# Binding an exposed strand and its neighboring helix on HypA

An exposed strand offers backbone hydrogen bonds, but a binder must compete with water for them while accommodating the side chains nearby. On the hydrogenase maturation factor HypA from Legionellales, those neighbors include both nonpolar groups and the polar end of a helix.

Target sequence: MHELWLCKNILEIIKQNANDTQCTRVKKIILEIGELVAIEKNALIFSFNVITKGTLAENAEIDIIDISGKAFCESCQQLGPLQQYYDACHTCGSHALKIVQGEELRVKSMVVE

Starting minibinder, 71 residues: QYITIIEDENYNRIELDVSSLSEAERRRATSAVSKRAMAAGAKSINLTRIYNDAQGKRVETSIHIEWLRNQ

The binder's fourth strand pairs with the target strand spanning V107 to E113, while its first helix and third strand face target N17 to Q22. All structures are computed, and whether a mutation strengthens, weakens or maintains binding is likewise predicted rather than measured. Mutations are always in the binder, and each design is compared with the parent sequence, the best so far.

## Design 1

Problem: Binder H64 pairs with the backbone of target K108 and M110. Loop residue L68 pairs with target V112 and rests against K27 and V111. Is H64L+L68Q predicted to render the binder less effective?

Solution: Yes, it is predicted to be less effective. The binder adopts another pose, in which neither new residue keeps a steady contact. The original side chains may help align the strands, but their effects cannot be separated.

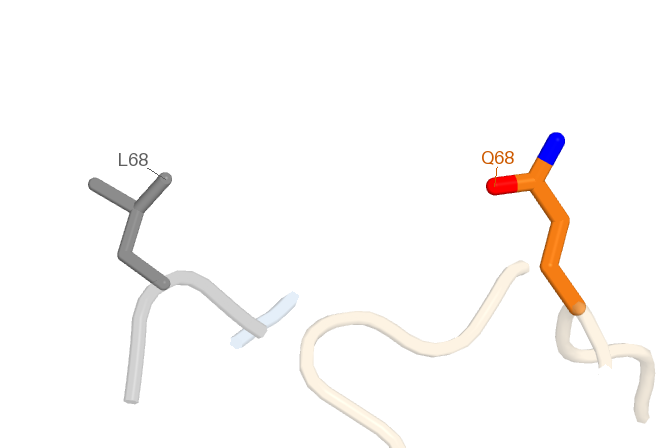
L68Q, with the old binder overlaid on the new pose: old side chain gray, new orange, and no target residue (otherwise blue) near enough to draw. Here and below, any dashes link polar atoms that lie close in one sampled model; a bond that most other predictions lack is treated as absent in the text.

## Design 2

Problem: On the binder's fourth strand, I63 touches target N17, V107 and M110, and H64 touches S109. Statement: I63M+H64N would impair predicted recognition. True?

Solution: Not true; predicted recognition stays about steady, and the parent sequence is kept. Both replacements preserve the contacts, plausibly because methionine is flexible and nonpolar and backbone pairing does not require histidine. Binder I65 gains contact with target M110, while binder R26 loses its salt bridge to D20.

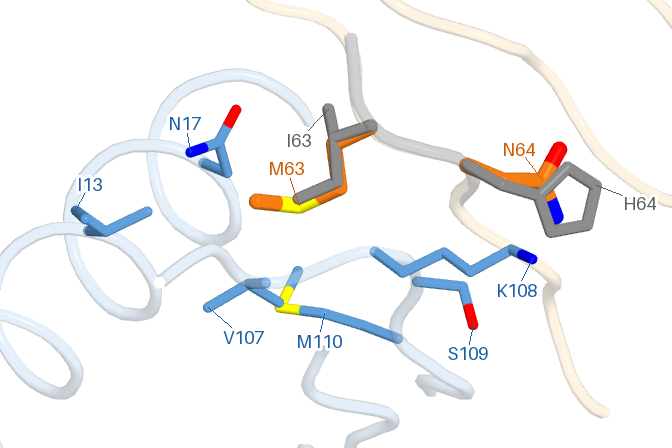
I63M+H64N beside target N17 and V107 to M110.

## Design 3

Problem: T30, in the binder's first helix, leans on target D20. Is the T30R variant predicted to bind less well than the parent sequence?

Solution: No, comparable binding is predicted, and the mutation is not retained. R30 adds a salt bridge to target D20, but binder R26 and R27 lose their contacts with it. The arginines may simply trade places around one carboxylate.

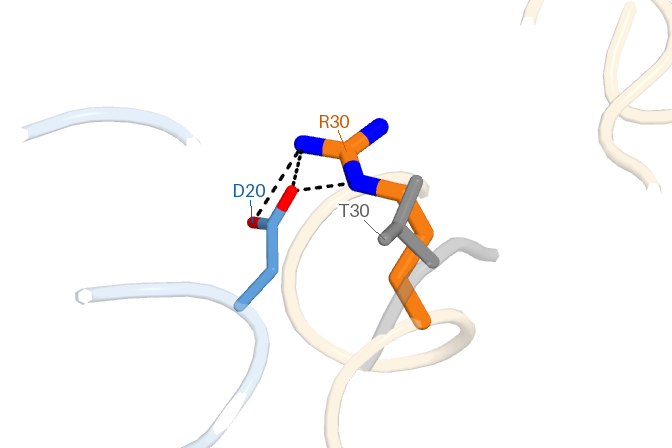
T30R beside target D20.

## Design 4

Problem: Binder strand residues I65 and W67 both lie against target V112, and I65 also meets T21. Does I65F+W67S weaken or strengthen the predicted grip?

Solution: It greatly weakens the predicted grip, and no reliable pose emerges. Phenylalanine may crowd the site while serine removes nonpolar cover from target V112, though either could dominate.

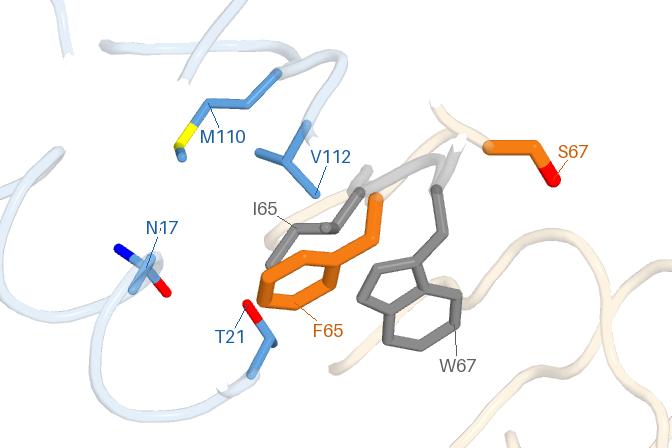
I65F+W67S overlaid on the parent pose, with target N17, T21, M110 and V112.

## Design 5

Problem: Binder I63 sits among target N17, V107 and M110, with H64 alongside S109. Classify the predicted effect of I63Y+H64Q on affinity: enhancing, neutral or detrimental?

Solution: Detrimental, by prediction, with the binder's placement uncertain. Since methionine is tolerated at 63, the rigid tyrosine ring may fit poorly, but glutamine could also contribute.

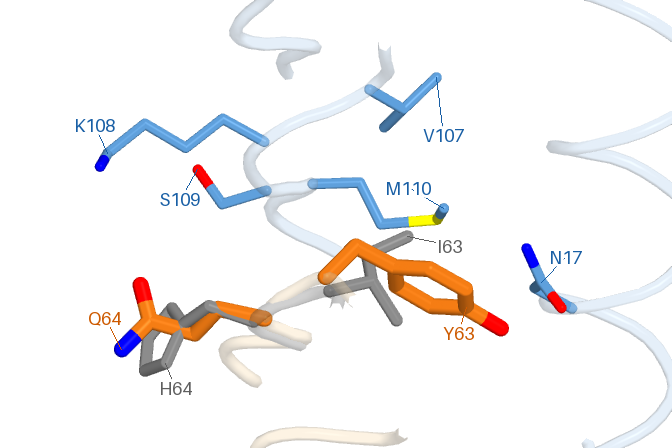
I63Y+H64Q with target N17 and V107 to M110.

## Design 6

Problem: Binder helix residue E23 grazes target Q16. R49, on the third strand, hydrogen-bonds to target N17 and forms a salt bridge with D20. Label E23H+R49T as a predicted gain, loss or neutral change in binding.

Solution: A predicted loss, without a dependable pose. Threonine lacks arginine's reach and charge, a likely cause, although E23H is not tested separately.

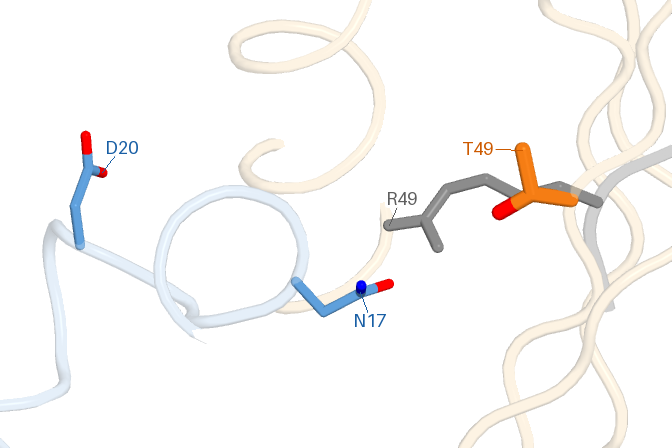
R49T near target N17 and D20.

## Design 7

Problem: Binder R49 engages target N17 and D20, while L68 lies against K27 and V111. Is R49G+L68K expected to make binding less effective?

Solution: Yes, less effective binding is expected, and the pose is unresolved. Glycine removes the partner for target D20, and lysine brings positive charge near target K27; either could be costly.

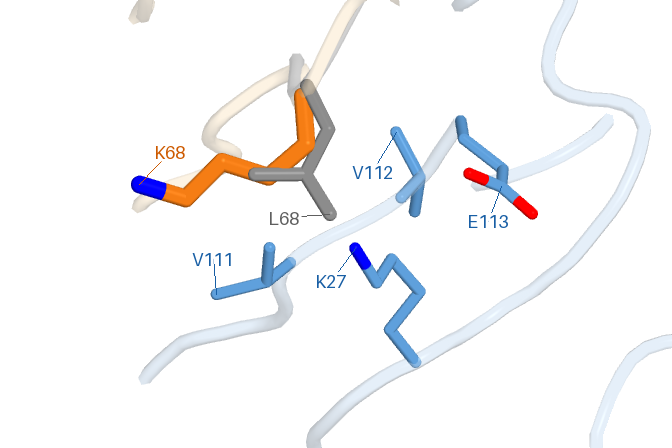
L68K with target K27, V111, V112 and E113.

## Design 8

Problem: S62, on the binder's fourth strand, only brushes target V107 and K108. Statement: S62Y would impair modelled recognition. True?

Solution: True, modelled recognition is impaired, and no trustworthy pose results. The sparse contacts of serine do not explain this; a bulky ring might obstruct strand pairing.

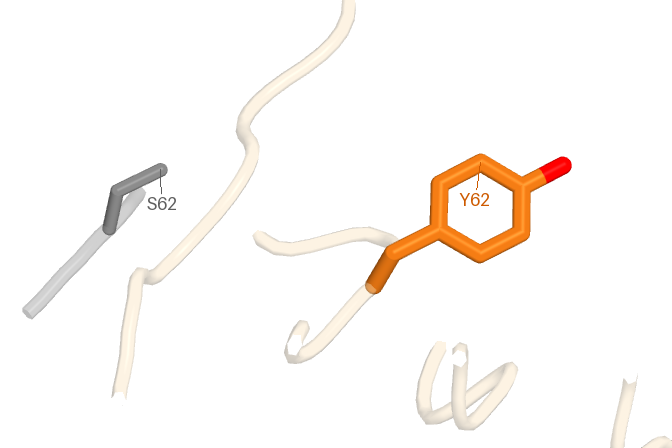
S62Y overlaid on the parent pose, with no target residue near enough to draw.

## Design 9

Problem: Binder R49 bonds to target N17 and D20, and I63 contacts N17, V107 and M110. Is weaker binding predicted for R49S+I63N than for the parent sequence?

Solution: Yes, far weaker binding is predicted, and the binder cannot be placed with confidence. Losing a charged contact together with neighboring nonpolar packing probably undermines attachment to both the target helix and strand.

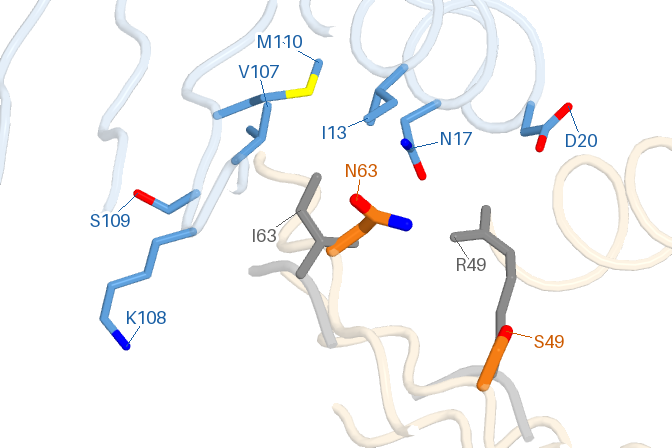
R49S+I63N overlaid on the parent pose, near target N17, D20, V107 and M110.

## Design 10

Problem: Binder H64 pairs with target K108 and M110, and W67 covers V112. Does H64N+W67Y loosen or tighten the computed grip?

Solution: The computed grip tightens, and this becomes the parent sequence. Both positions keep their contacts; binder E66 gains packing against target V111, while binder R26 loses its salt bridge to D20. Tyrosine may fit more comfortably than tryptophan, but neither mutation is isolated here.

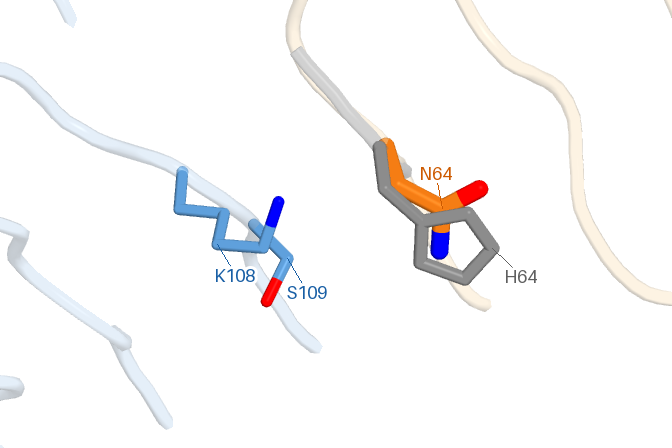
H64N beside target K108 and S109.

## Design 11

Problem: Binder R49 holds target N17 and D20, and L68 now rests against K27, V111 and E113. Is R49Y+L68E enhancing, neutral or detrimental to predicted affinity?

Solution: Detrimental to predicted affinity. E68 forms a salt bridge with target K27 and keeps its backbone pairing, but Y49 merely skims N17. Binder S31 and I65 also lose contact with target Q22 and T21, respectively. The new charge pair apparently cannot offset these losses.

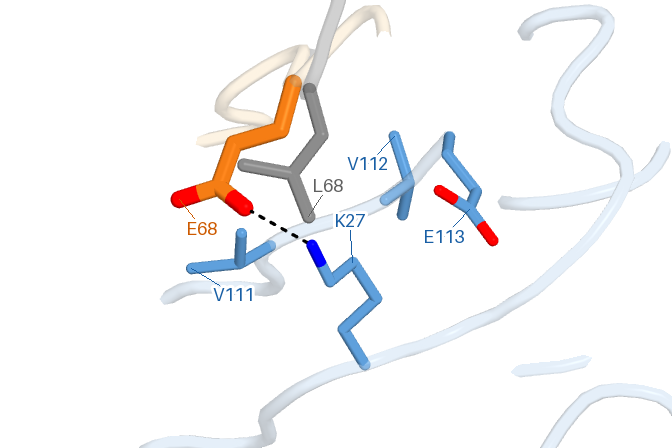
L68E with target K27, V111, V112 and E113.

## Design 12

Problem: S34, in the binder's first helix, now lightly touches target D20 and T21. Label the expected effect of S34V on binding: gain, loss or neutral.

Solution: An expected loss. V34 packs against target T21, and binder Y67 gains a hydrogen bond to that residue's backbone, yet binder S31 loses its backbone bond to D20 and its contact with Q22. Branched valine may prevent the helix from seating closely.

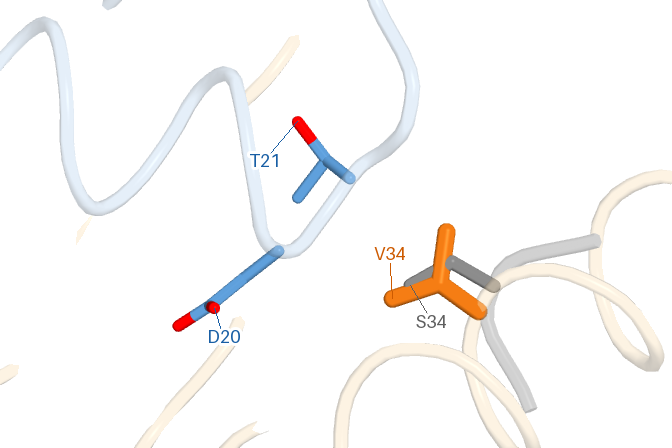
S34V beside target D20 and T21.

## Design 13

Problem: Binder R49 supplies a hydrogen bond to target N17 and a salt bridge to D20. Is R49N predicted to render the binder less effective?

Solution: Yes, it is predicted to be much less effective. N49 makes no lasting target contact, and binder S31 loses touch with target Q22. This single mutation isolates position 49, suggesting that arginine's length and charge matter, consistent with every earlier replacement there.

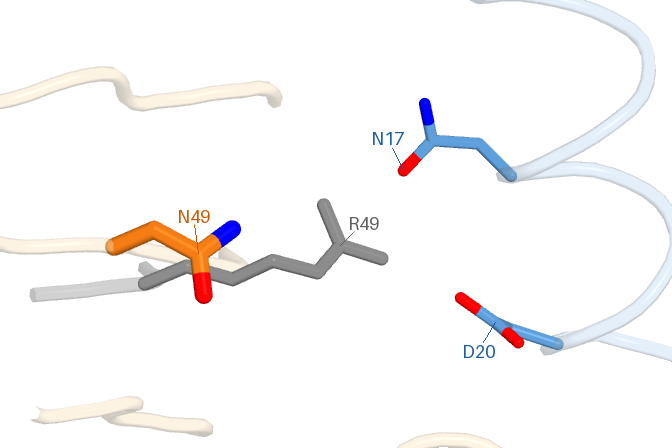
R49N near target N17 and D20.

## Design 14

Problem: Y11, on the binder's second strand, has no steady target contact. N64 pairs with target K108 and M110 and touches S109. Statement: Y11G+N64H would impair predicted recognition. True?

Solution: Not true; predicted recognition improves, and both mutations enter the parent sequence. G11 still lacks steady contact, and the restored H64 makes the same contacts as asparagine. Binder K35 gains packing with target Q22, as does L68 with V112. The contacts do not reveal which mutation is responsible.

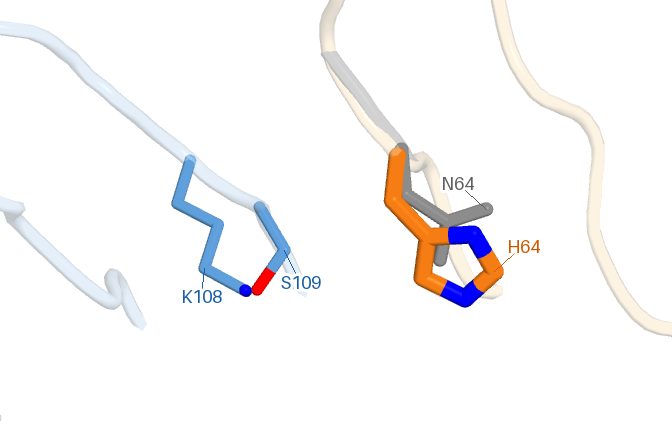
N64H beside target K108 and S109.

## Design 15

Problem: Binder Y67 lies against target V112. Does Y67F weaken or strengthen the modelled grip?

Solution: It weakens the modelled grip. F67 touches target T21, C23 and V112, but the packing just gained by binder K35 and L68 disappears. Only a hydroxyl is removed, so a polar tip probably suits this spot. The bond to target T21 in Design 12 supports that idea, although the parent sequence does not show it.

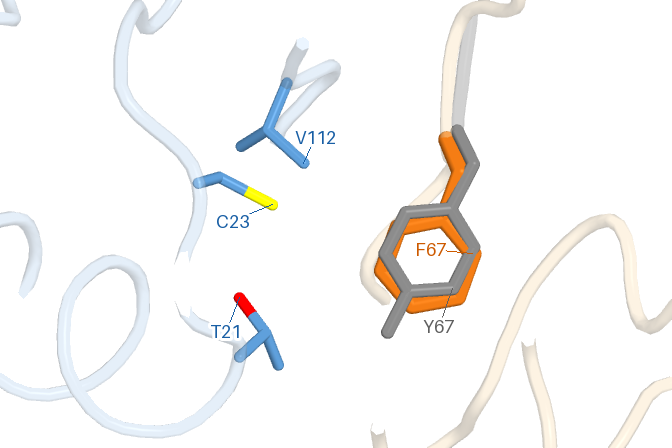
Y67F among target T21, C23 and V112.

## Design 16

Problem: M38, in the binder's first helix, scarcely reaches target Q22. Would the M38L variant be expected to bind less well than the parent sequence?

Solution: No; better binding is expected, and M38L is carried forward. L38 packs against target Q22, which also gains hydrogen bonds from binder S31, S34 and R69. Leucine, less flexible than methionine, may steady this target loop among its polar partners.

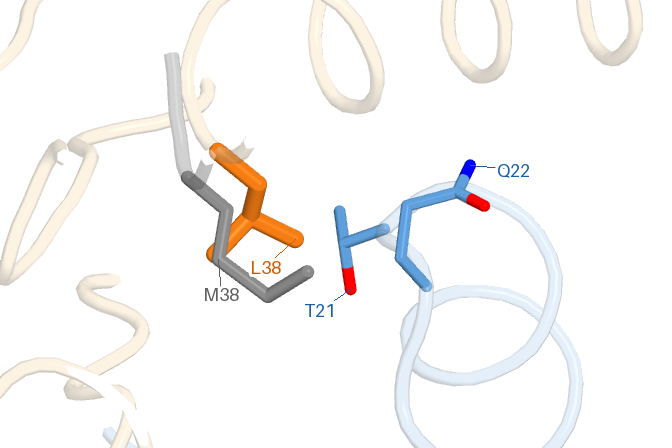
M38L beside target T21 and Q22.

## Design 17

Problem: L47, on the binder's third strand, grazes target N17 and T21. Y67 now packs against target T21 and V112 and hydrogen-bonds to the T21 backbone. Classify L47Q+Y67N by predicted affinity: enhancing, neutral or detrimental?

Solution: Strongly detrimental, by prediction. Q47 only brushes target N17 and D20, while N67 keeps V112 but loses T21. The binder helix also rearranges its contacts around target D20 to Q22. Asparagine is probably too short to replace tyrosine, though L47Q may share the blame.

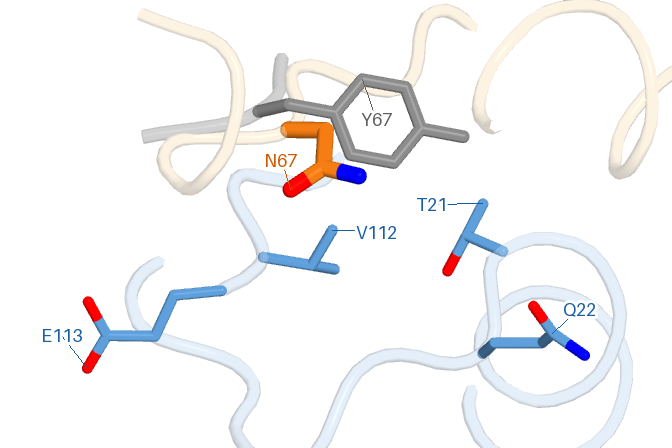
Y67N with target T21, Q22, V112 and E113.

## What this target asks of a binder

The best overall is Design 16, which differs from the start by Y11G+M38L+W67Y. It has a confidently modelled interface and is predicted to bind far better than the starting binder.

Final sequence: QYITIIEDENGNRIELDVSSLSEAERRRATSAVSKRALAAGAKSINLTRIYNDAQGKRVETSIHIEYLRNQ

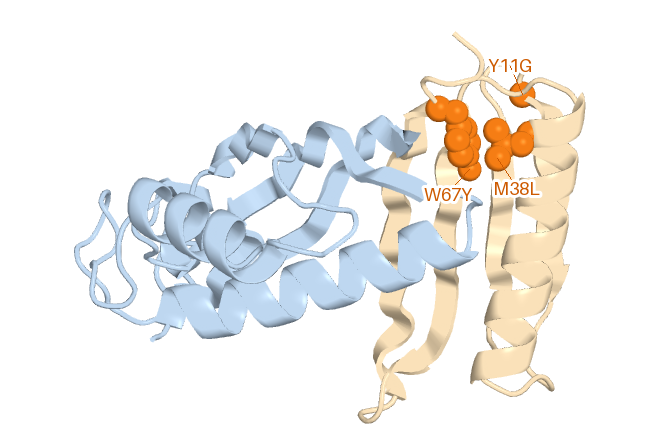
The final complex, with the target pale blue, the binder pale orange and side chains that differ from the start as orange spheres.

The predictions favor backbone pairing of binder positions 64, 66 and 68 with target K108, M110 and V112, supported by nonpolar side chains: isoleucine or methionine at 63, isoleucine at 65 and leucine at 68. Histidine and asparagine both serve at 64. At 67 they favor tyrosine, whose ring covers target V112 and whose hydroxyl can reach the T21 backbone.

Facing the target helix and loop, they favor binder R49 for target N17 and D20, a small polar serine at 34, and leucine at 38 against target Q22. An extra arginine at 30 brings no predicted benefit. They disfavor replacing R49, and introducing valine at 34, tyrosine at 62 or phenylalanine at 67. On the less certain evidence of paired mutations, they also disfavor aromatic rings at 63 or 65, small polar residues at 63 or 67, and polar or charged residues at 68.